Our target is an alpha-D-phosphohexomutase C-terminal domain-containing protein from a Verrucomicrobiota bacterium.

Here is its sequence: MFCEVAAYAKSRGQTVDELLDEVFANFGYFAEKNGSLVFEGAEGAAKIARLAKSYGTDAFSEVLGSRVVNIKNFESDMIEDIEGDLVPKEKMSIFELEDGMRIAVRPSGTEPKIKYYLFAQRRPENGKFDAAELARIKAQVGEKLDRLWDWLQKDAESRMTASDT

And here is the starting minibinder: QDDDEIEEFRIMFLLYPGPEDIPYVAMRALYGLLQYFEDFYDSGDYDDDEEFRKLRRMARRALRLLKRILQ

Predicted structure:
């Protein structure tokens, strides 16, 4: 796969980095960030289970000023991939935000860990980004992903301290 | 480890469900995550893994669409 992409870039007279910047400029800058929370000790699995459940019972409605517009629950929903094949059921939910941010939340079945997969983007409104715009957009999207991860960590701490006794 | 990286690749395709996201899938193929994955795959360890073959096929399809769009 990578060799095929490198050959394509070469056929266009480009380095791989130049091809990437062309894609970003024409279609928007897209980036992702992954994170995890791990709870050690005898109660770690129970904490993870409670935190994971809370995302269903008290689902996000707004994140960093952006409303949640869709939730895909891969355990309960029939979800198709981009080829139209049904995705096997798993304990994962994807939250889609109005501004194009997406958050996947996936508890581990074997470790006291929850994984988060974060996506953010900025698309050009007219035409394409020039080089200076693209540089600013990359920085802005990167900063947004950092703020999103920080927000998620604080939200998770709040959920775990808000016991429902 | 290697299973975590395969899961990251799989999750990537689920995060980008529309045709407008296909250029991003092709870009993930360019960042070397797939290079690490392809190097390990060329060793034969994942040749019989249907999920891995499907992910590779989808990434190749995404690259073909990207080539067409960028014409």

Nothing here comes from an assay; every structure and every effect on binding is a model's prediction.

We begin with L30N, in the binder's second helix, where Leu30 rests against the target's Val5. After this swap, the binder is predicted to hold on more tightly than its parent, the starting design. Asn30 still touches Val5, but the pose shifts, and the binder's Tyr16 and Glu20 reach the target's Arg102 and Arg123. The benefit may come from that repositioning more than from the smaller, polar side chain's own contact. This mutant becomes the parent.

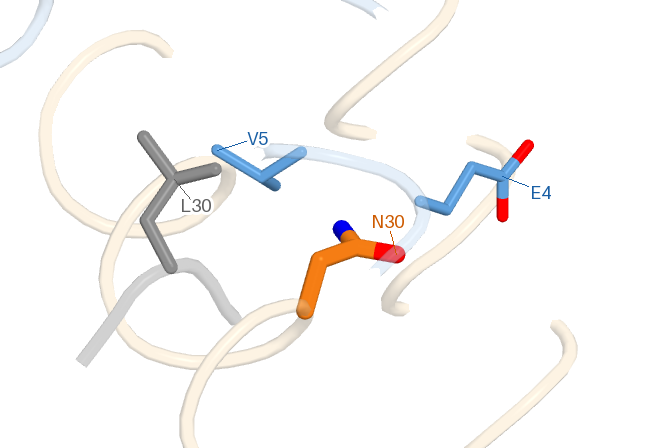
L30N by the target's Glu4 and Val5, with the old binder laid onto the new pose, the old side chain gray, the new one orange and target residues blue. The close-ups each come from a single predicted structure, whose polar contacts are dashed; the text counts only contacts that most of the models share.

Next is Y24G, in the same helix. Tyr24 lies against the target's Phe30 and hydrogen-bonds to its Glu32. The mutant's computed affinity is lower than the parent's. Glycine only grazes the target, probably because it has neither a ring to cover Phe30 nor a hydroxyl for Glu32. It also tends to loosen helices. We keep tyrosine.

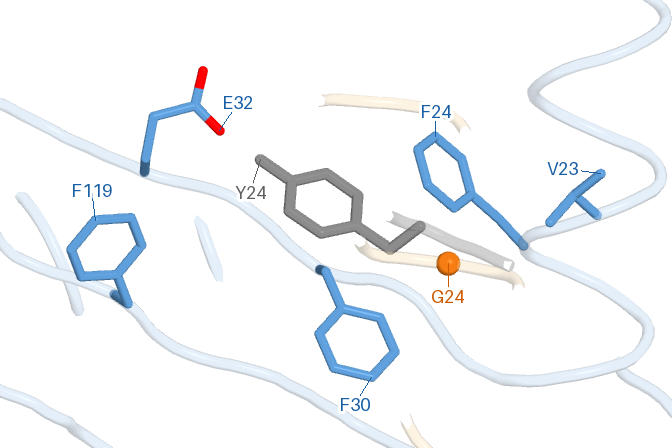
Y24G with the target's Val23, Phe24, Phe30 and Glu32.

Now take Y16A with P23K. The binder's loop residue Tyr16 contacts the target's Phe30, Arg102 and Phe119, while Pro23, in the second helix, meets its Phe27. The change seems to hurt predicted binding. Lys23 still reaches Phe27, but Ala16 merely brushes Arg102. Lost aromatic packing is a plausible cause, though we cannot separate the two swaps.

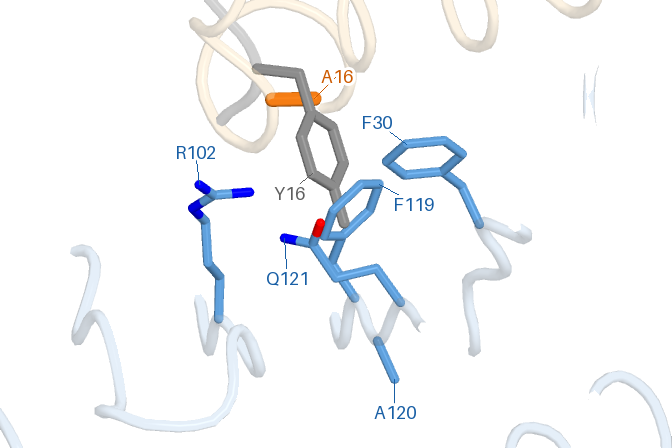
Y16A with the target's Phe30, Arg102 and Phe119.

In the first helix, we try R10E with L15K. Arg10 forms a salt bridge with the target's Glu90, close to its Arg106. Leu15 sits against the target's Ile94, Arg102 and Phe119. In simulations, this mutant binds far less favorably than the parent. No reliable pose emerges, so we can only infer why: glutamate would face another acid, and lysine would bring positive charge to a greasy patch beside an arginine.

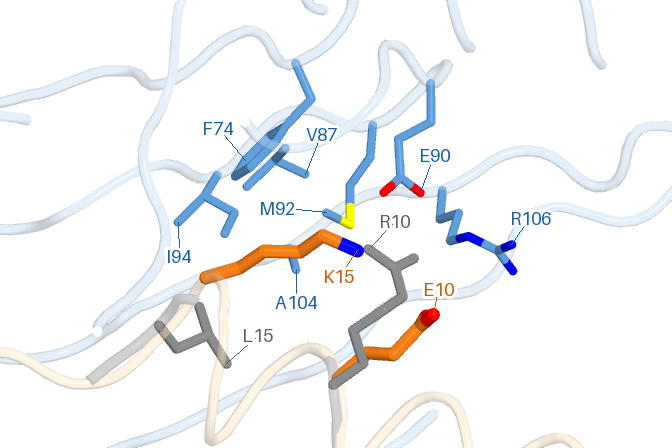
R10E and L15K laid onto the parent's pose, near the target's Glu90, Ile94 and Arg106.

M12A comes paired with K54E. Met12, in the first helix, touches the target's Phe119, and Lys54, in the third, bridges to its Asp81, Glu83 and Asp85. For this mutant, predicted binding is diminished. The model cannot place it with confidence. An acid would be expected to repel that acidic loop, though shortening Met12 may contribute too.

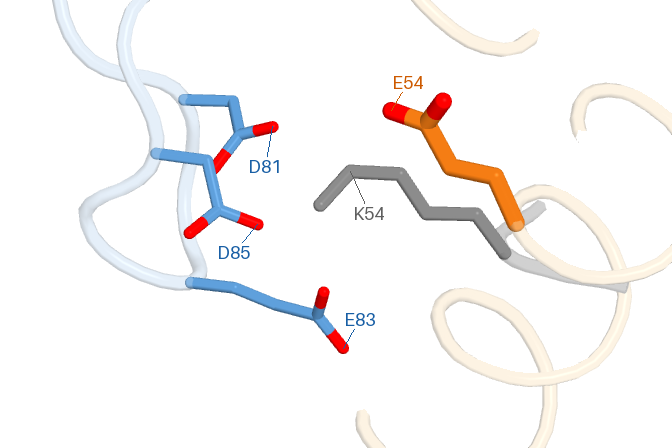
K54E laid onto the parent's pose, by the target's Asp81, Glu83 and Asp85.

Consider E38D with L70F. Glu38, in the second helix, touches the target's Met1, and Leu70, ending the third, nestles against its Tyr8, Arg12 and Phe27. Taken together, the swaps appear to disfavor binding in the model. Asp38 hardly reaches Met1, and Phe70 keeps Phe27 but trades its other partners for Glu22 and Val23. Perhaps the ring fits leucine's niche poorly, or the shorter acid gives up useful contact.

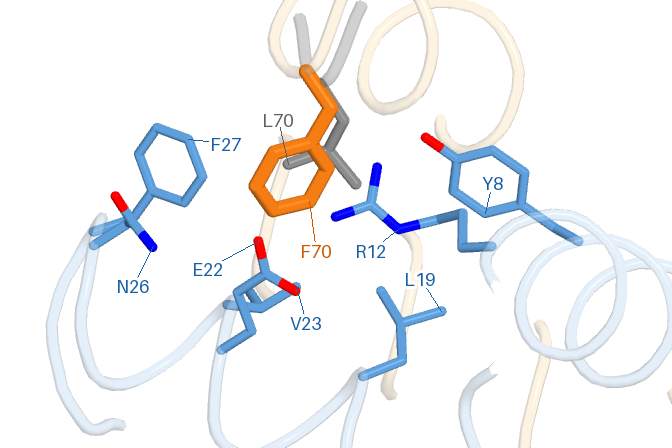
L70F among the target's Tyr8, Arg12, Glu22, Val23 and Phe27.

L14V shortens a first-helix side chain that leans on the target's Phe74. After this swap, the binder is expected to hold on about as tightly as the parent. Valine still meets Phe74, while contacts elsewhere come and go. Apparently either hydrophobic residue will serve here. The parent keeps its leucine.

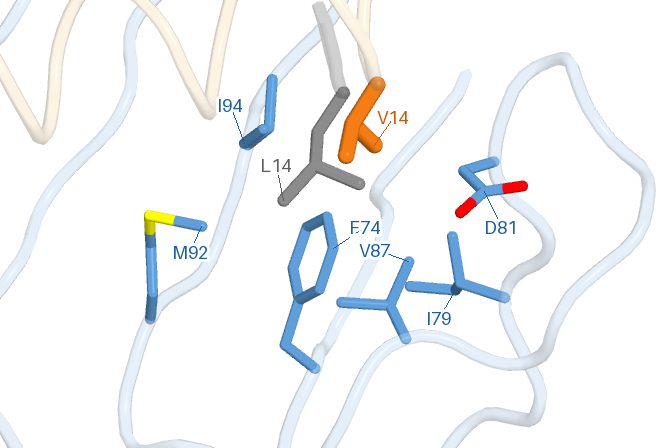
L14V with the target's Phe74, Val87 and Met92.

Back in the second helix, we combine Y24M and N30I. Tyr24 engages the target's Phe30 and Glu32, and Asn30 touches its Val5. This mutant's predicted affinity is lower than the parent's. There is no trustworthy pose to inspect. Methionine lacks tyrosine's ring and hydroxyl, and isoleucine returns position 30 to a hydrophobic residue, so either could be responsible.

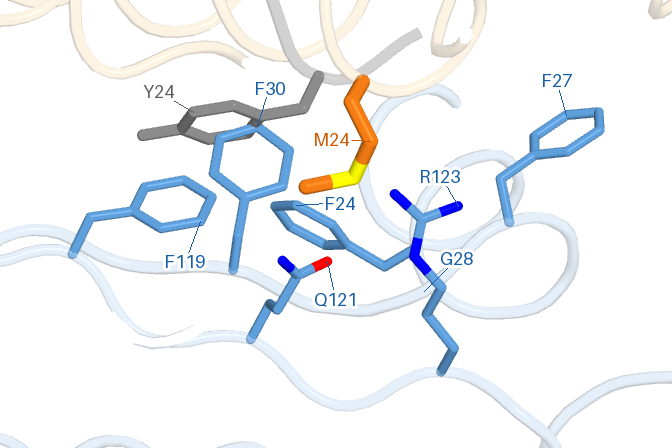
Y24M with the target's Phe24, Phe27 and Phe30.

Now we pair L15A with F37Y. Leu15 contacts the target's Ile94, Arg102 and Phe119, whereas Phe37, in the second helix, has no lasting partner on the target. The change seems to help predicted binding. Ala15 keeps a backbone hydrogen bond to Arg102 and still touches Phe119, and Tyr37 stays out of contact. The binder's Leu14 now reaches the target's Val87, and its Lys67 bridges to the target's Glu4. A small, uncharged residue may let the helix settle better, but neither swap is tested alone. Both go into the new parent.

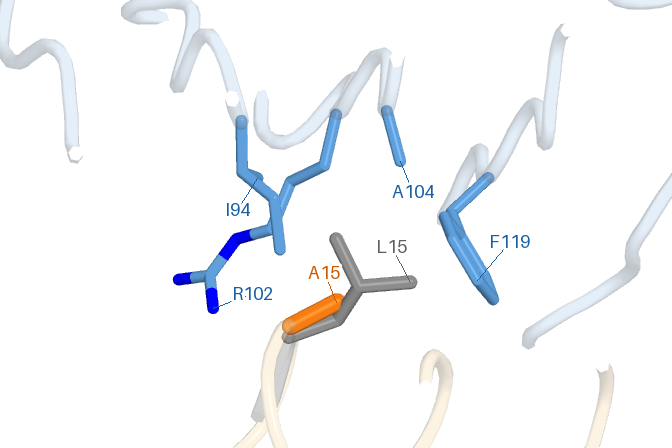
L15A with the target's Ile94, Arg102, Ala104 and Phe119.

M27A concerns the second helix, where Met27 reaches among the target's Val5, Leu19, Leu20 and Val23. In simulations, this mutant binds far less favorably than the parent. Alanine makes only glancing contact with Leu20 and Val23. The likely explanation is that a long, flexible side chain fills this hydrophobic hollow, and a methyl group leaves it largely empty.

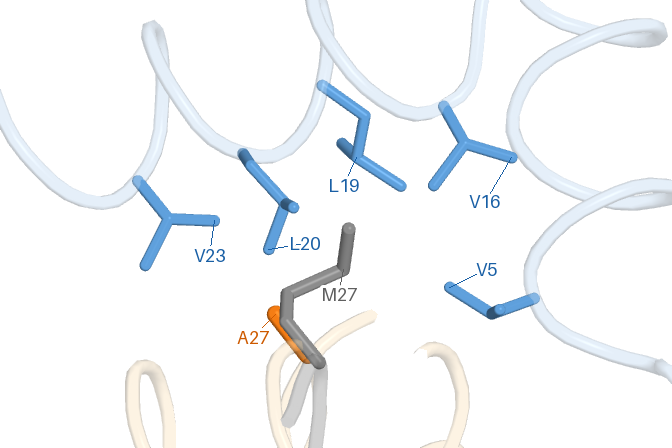
M27A with the target's Val5, Leu19, Leu20 and Val23.

Next, D21A joins Y24G in that helix. Asp21 forms a salt bridge with the target's Arg123, and Tyr24 contacts its Phe24, Phe30 and Glu32. Here the computed binding is greatly diminished. Ala21 touches Phe30, but the bridge is gone, and Gly24 only skims the surface. Glycine alone cost less in an earlier parent, which suggests, without proving, that the aspartate matters too.

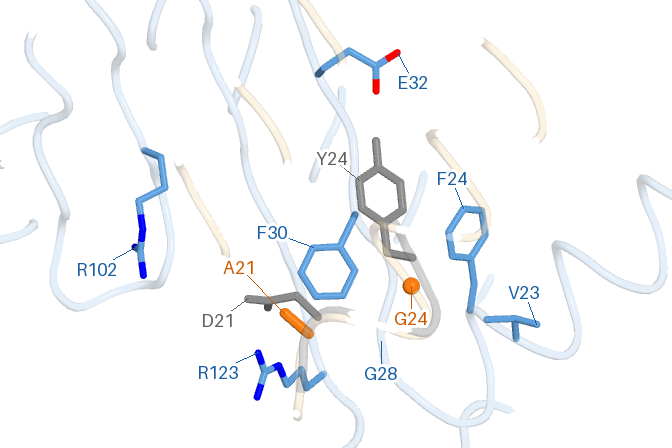
D21A and Y24G with the target's Phe24, Phe30, Glu32 and Arg123.

Then comes Y24W with M58N. Tyr24 has those same partners, and Met58, in the third helix, lies on the target's Ile82 and Glu83. Together, these swaps appear to strongly disfavor binding in the model. Trp24 keeps both phenylalanines but loses the hydrogen bond to Glu32, and Asn58 retains only Ile82. A ring alone may be insufficient at position 24, although a short polar residue at 58 could also explain the drop.

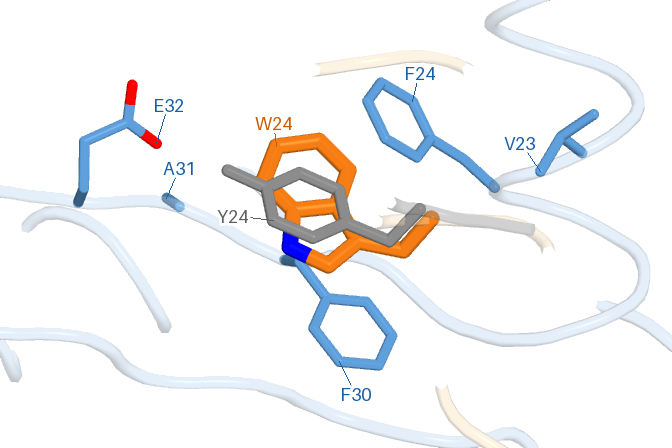
Y24W with the target's Phe24, Phe30 and Glu32.

R10H and K67L replace two basic residues. Arg10 pairs with the target's Glu90, while Lys67, in the third helix, pairs with its Glu4 and rests on its Tyr8. After these swaps, the binder is predicted to hold on more loosely than the parent. His10 finds no stable contact, and Leu67 keeps only Tyr8. Losing the salt bridges probably accounts for this, in unknown shares.

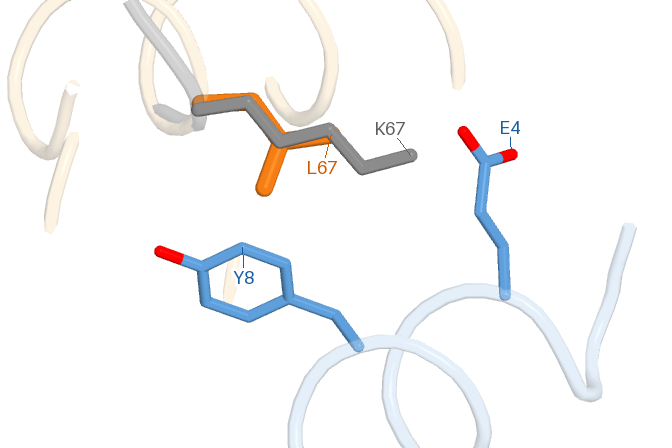
K67L with the target's Glu4 and Tyr8.

Staying in the third helix, we try R60D with K67R. Arg60 just brushes the target's Glu4, the acid that Lys67 pairs with. The mutant's computed affinity is far lower than the parent's. Asp60 puts negative charge beside Glu4, and Arg67, though still positive, touches Tyr8 without making the bridge. Repulsion may therefore be replacing attraction around this one target residue.

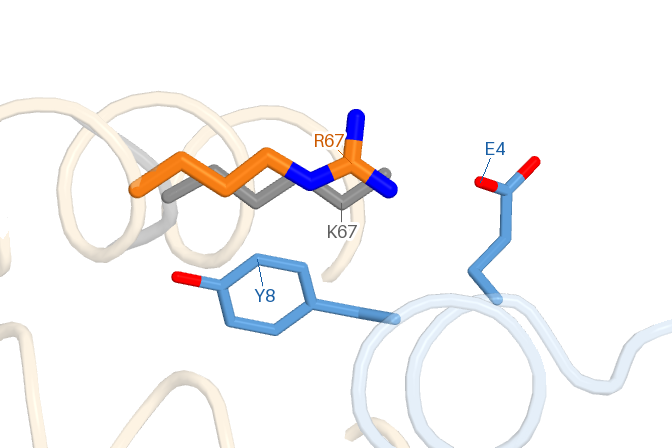
K67R with the target's Glu4 and Tyr8.

Now take Q1S with L33Y. Neither Gln1, at the binder's tip, nor Leu33, in its second helix, touches the target consistently. The change seems to help predicted binding. Ser1 remains out of contact, but Tyr33 hydrogen-bonds to the target's Glu32, already a partner of the binder's Tyr24 and Arg28. That extra donor is the likelier reason, though the swaps are not separated. We carry both into the new parent.

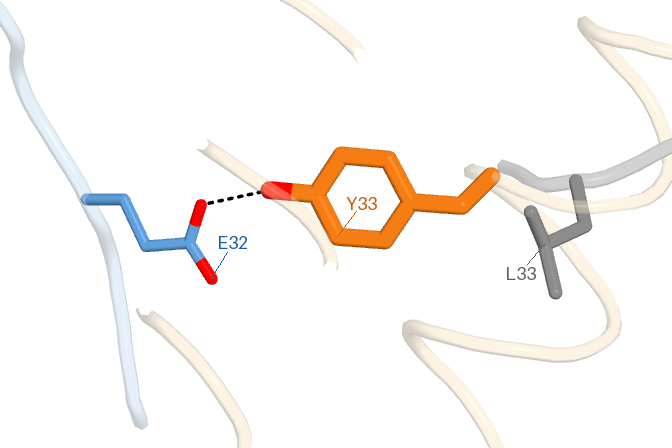
L33Y with the target's Glu32.

E7D arrives with D21A. Glu7, in the first helix, bridges to the target's Arg106 near its Glu90, and Asp21 bridges to its Arg123. In simulations, this mutant binds much less favorably than the parent. Asp7 keeps its bridge, whereas Ala21 again trades Arg123 for contact with Phe30. The binder's Glu8 and Tyr33 lose contacts as well. Both mutants with D21A fare badly, which points toward that salt bridge without isolating it.

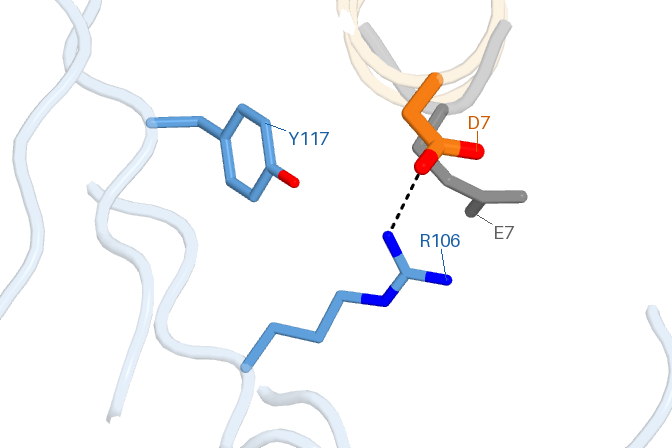
E7D with the target's Arg106 and Tyr117.

Consider N30V with L66I. Asn30 touches the target's Val5, and Leu66, in the third helix, touches its Val23. For this mutant, predicted binding is sharply diminished. Both new residues keep those partners, so the local contacts do not explain it. Valine and isoleucine branch close to the backbone and might disturb the helices; the binder's Tyr24 does lose its hydrogen bond to the target's Glu32.

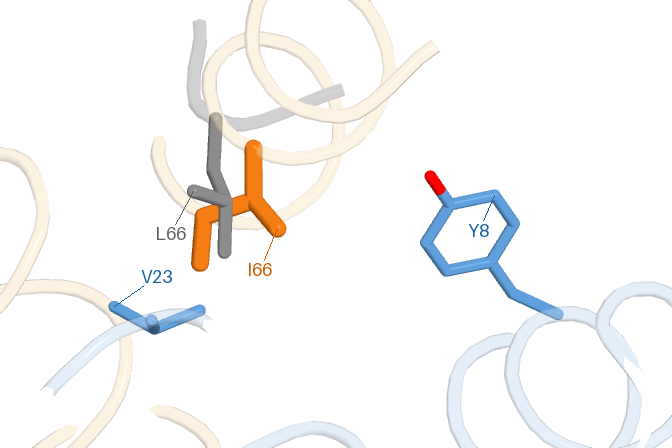
L66I with the target's Tyr8 and Val23.

Next we combine E8R and R28H. Glu8, in the first helix, hydrogen-bonds to the target's Asn34 and lies against its Tyr117. Arg28, in the second, bridges to the target's Glu32. Together, the swaps appear to weigh heavily against binding in the model. Arg8 leaves its old partners for a bridge to Glu32, His28 scarcely reaches that acid, and the binder's Tyr24 and Tyr33 both lose their hydrogen bonds to it. One new salt bridge seems a poor substitute for that network.

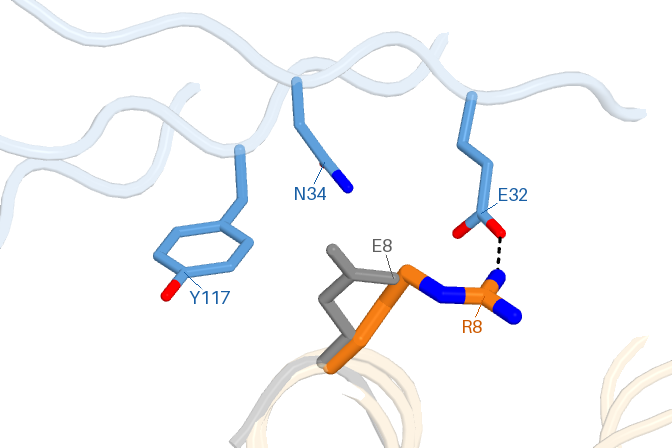
E8R with the target's Glu32, Asn34 and Tyr117.

Here is M12A with N30V. In this parent, Met12 only grazes the target's Glu32 and Phe119, and Asn30 sits against its Val5. After these swaps, the binder is expected to hold on far more loosely than the parent. Ala12 touches Phe119 and Val30 touches Val5, so local packing offers little explanation. Elsewhere, the binder's Tyr33 loses its bond to the target's Glu32. Both swaps have appeared in other unfavorable pairs, and either may unsettle the pose.

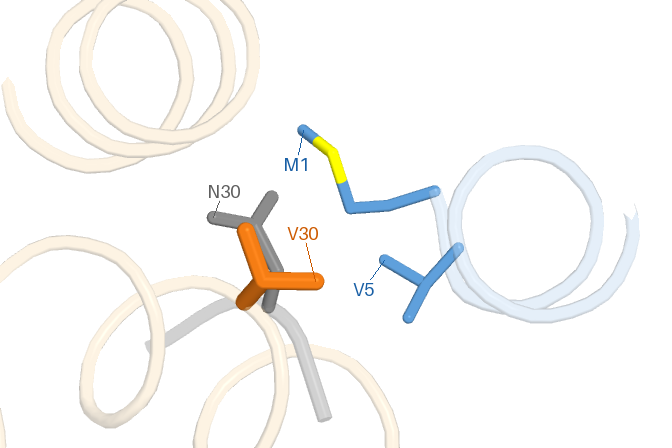
N30V with the target's Met1 and Val5.

That leaves our best design, which carries Q1S, L15A, L30N, L33Y and F37Y and is predicted, with a confident interface, to bind far better than the start.

Its sequence is: SDDDEIEEFRIMFLAYPGPEDIPYVAMRANYGYLQYYEDFYDSGDYDDDEEFRKLRRMARRALRLLKRILQ

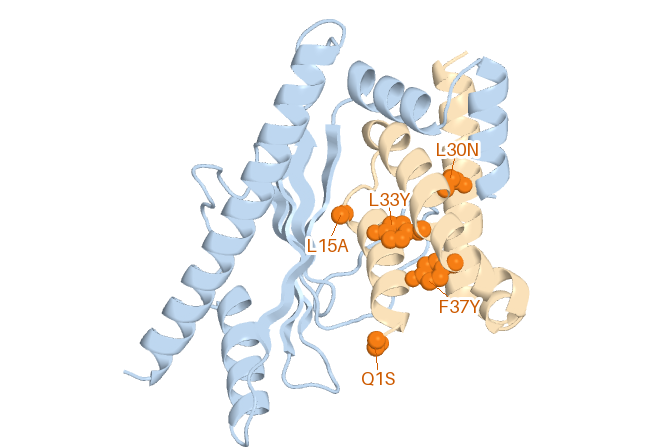
The whole final complex, with the target pale blue, the binder pale orange and side chains that differ from the start as orange spheres.

So what does this target want? The predictions favor a long hydrophobic residue, methionine, at binder position 27, filling the hollow among the target's Val5, Leu19, Leu20 and Val23. They favor tyrosine at 24, covering the target's Phe30 and hydrogen-bonding to its Glu32, and asparagine over leucine at 30. Position 14 accepts leucine or valine. Single swaps support each of these.

The other preferences rest on paired swaps and are less certain. The binder's Arg28 and Tyr33 complete the network around the target's Glu32, and its Glu8 supplies a hydrogen bond to the target's Asn34. Tyrosine at 16, alanine at 15, methionine at 12 and 58, and leucine at 66 and 70 suit the packing surfaces. Charges should be complementary: the binder's Arg10, Lys54 and Lys67 face the target's Glu90, its acidic loop around Glu83 and its Glu4, while the binder's Glu7 and Asp21 face the target's Arg106 and Arg123.

Above all, the predictions favor avoiding tiny side chains at binder positions 24 and 27. More tentatively, they argue against acids at 10, 54 or 60, lysine at 15, branched hydrophobic residues at 30, and any swap that breaks up the bonds around the target's Glu32.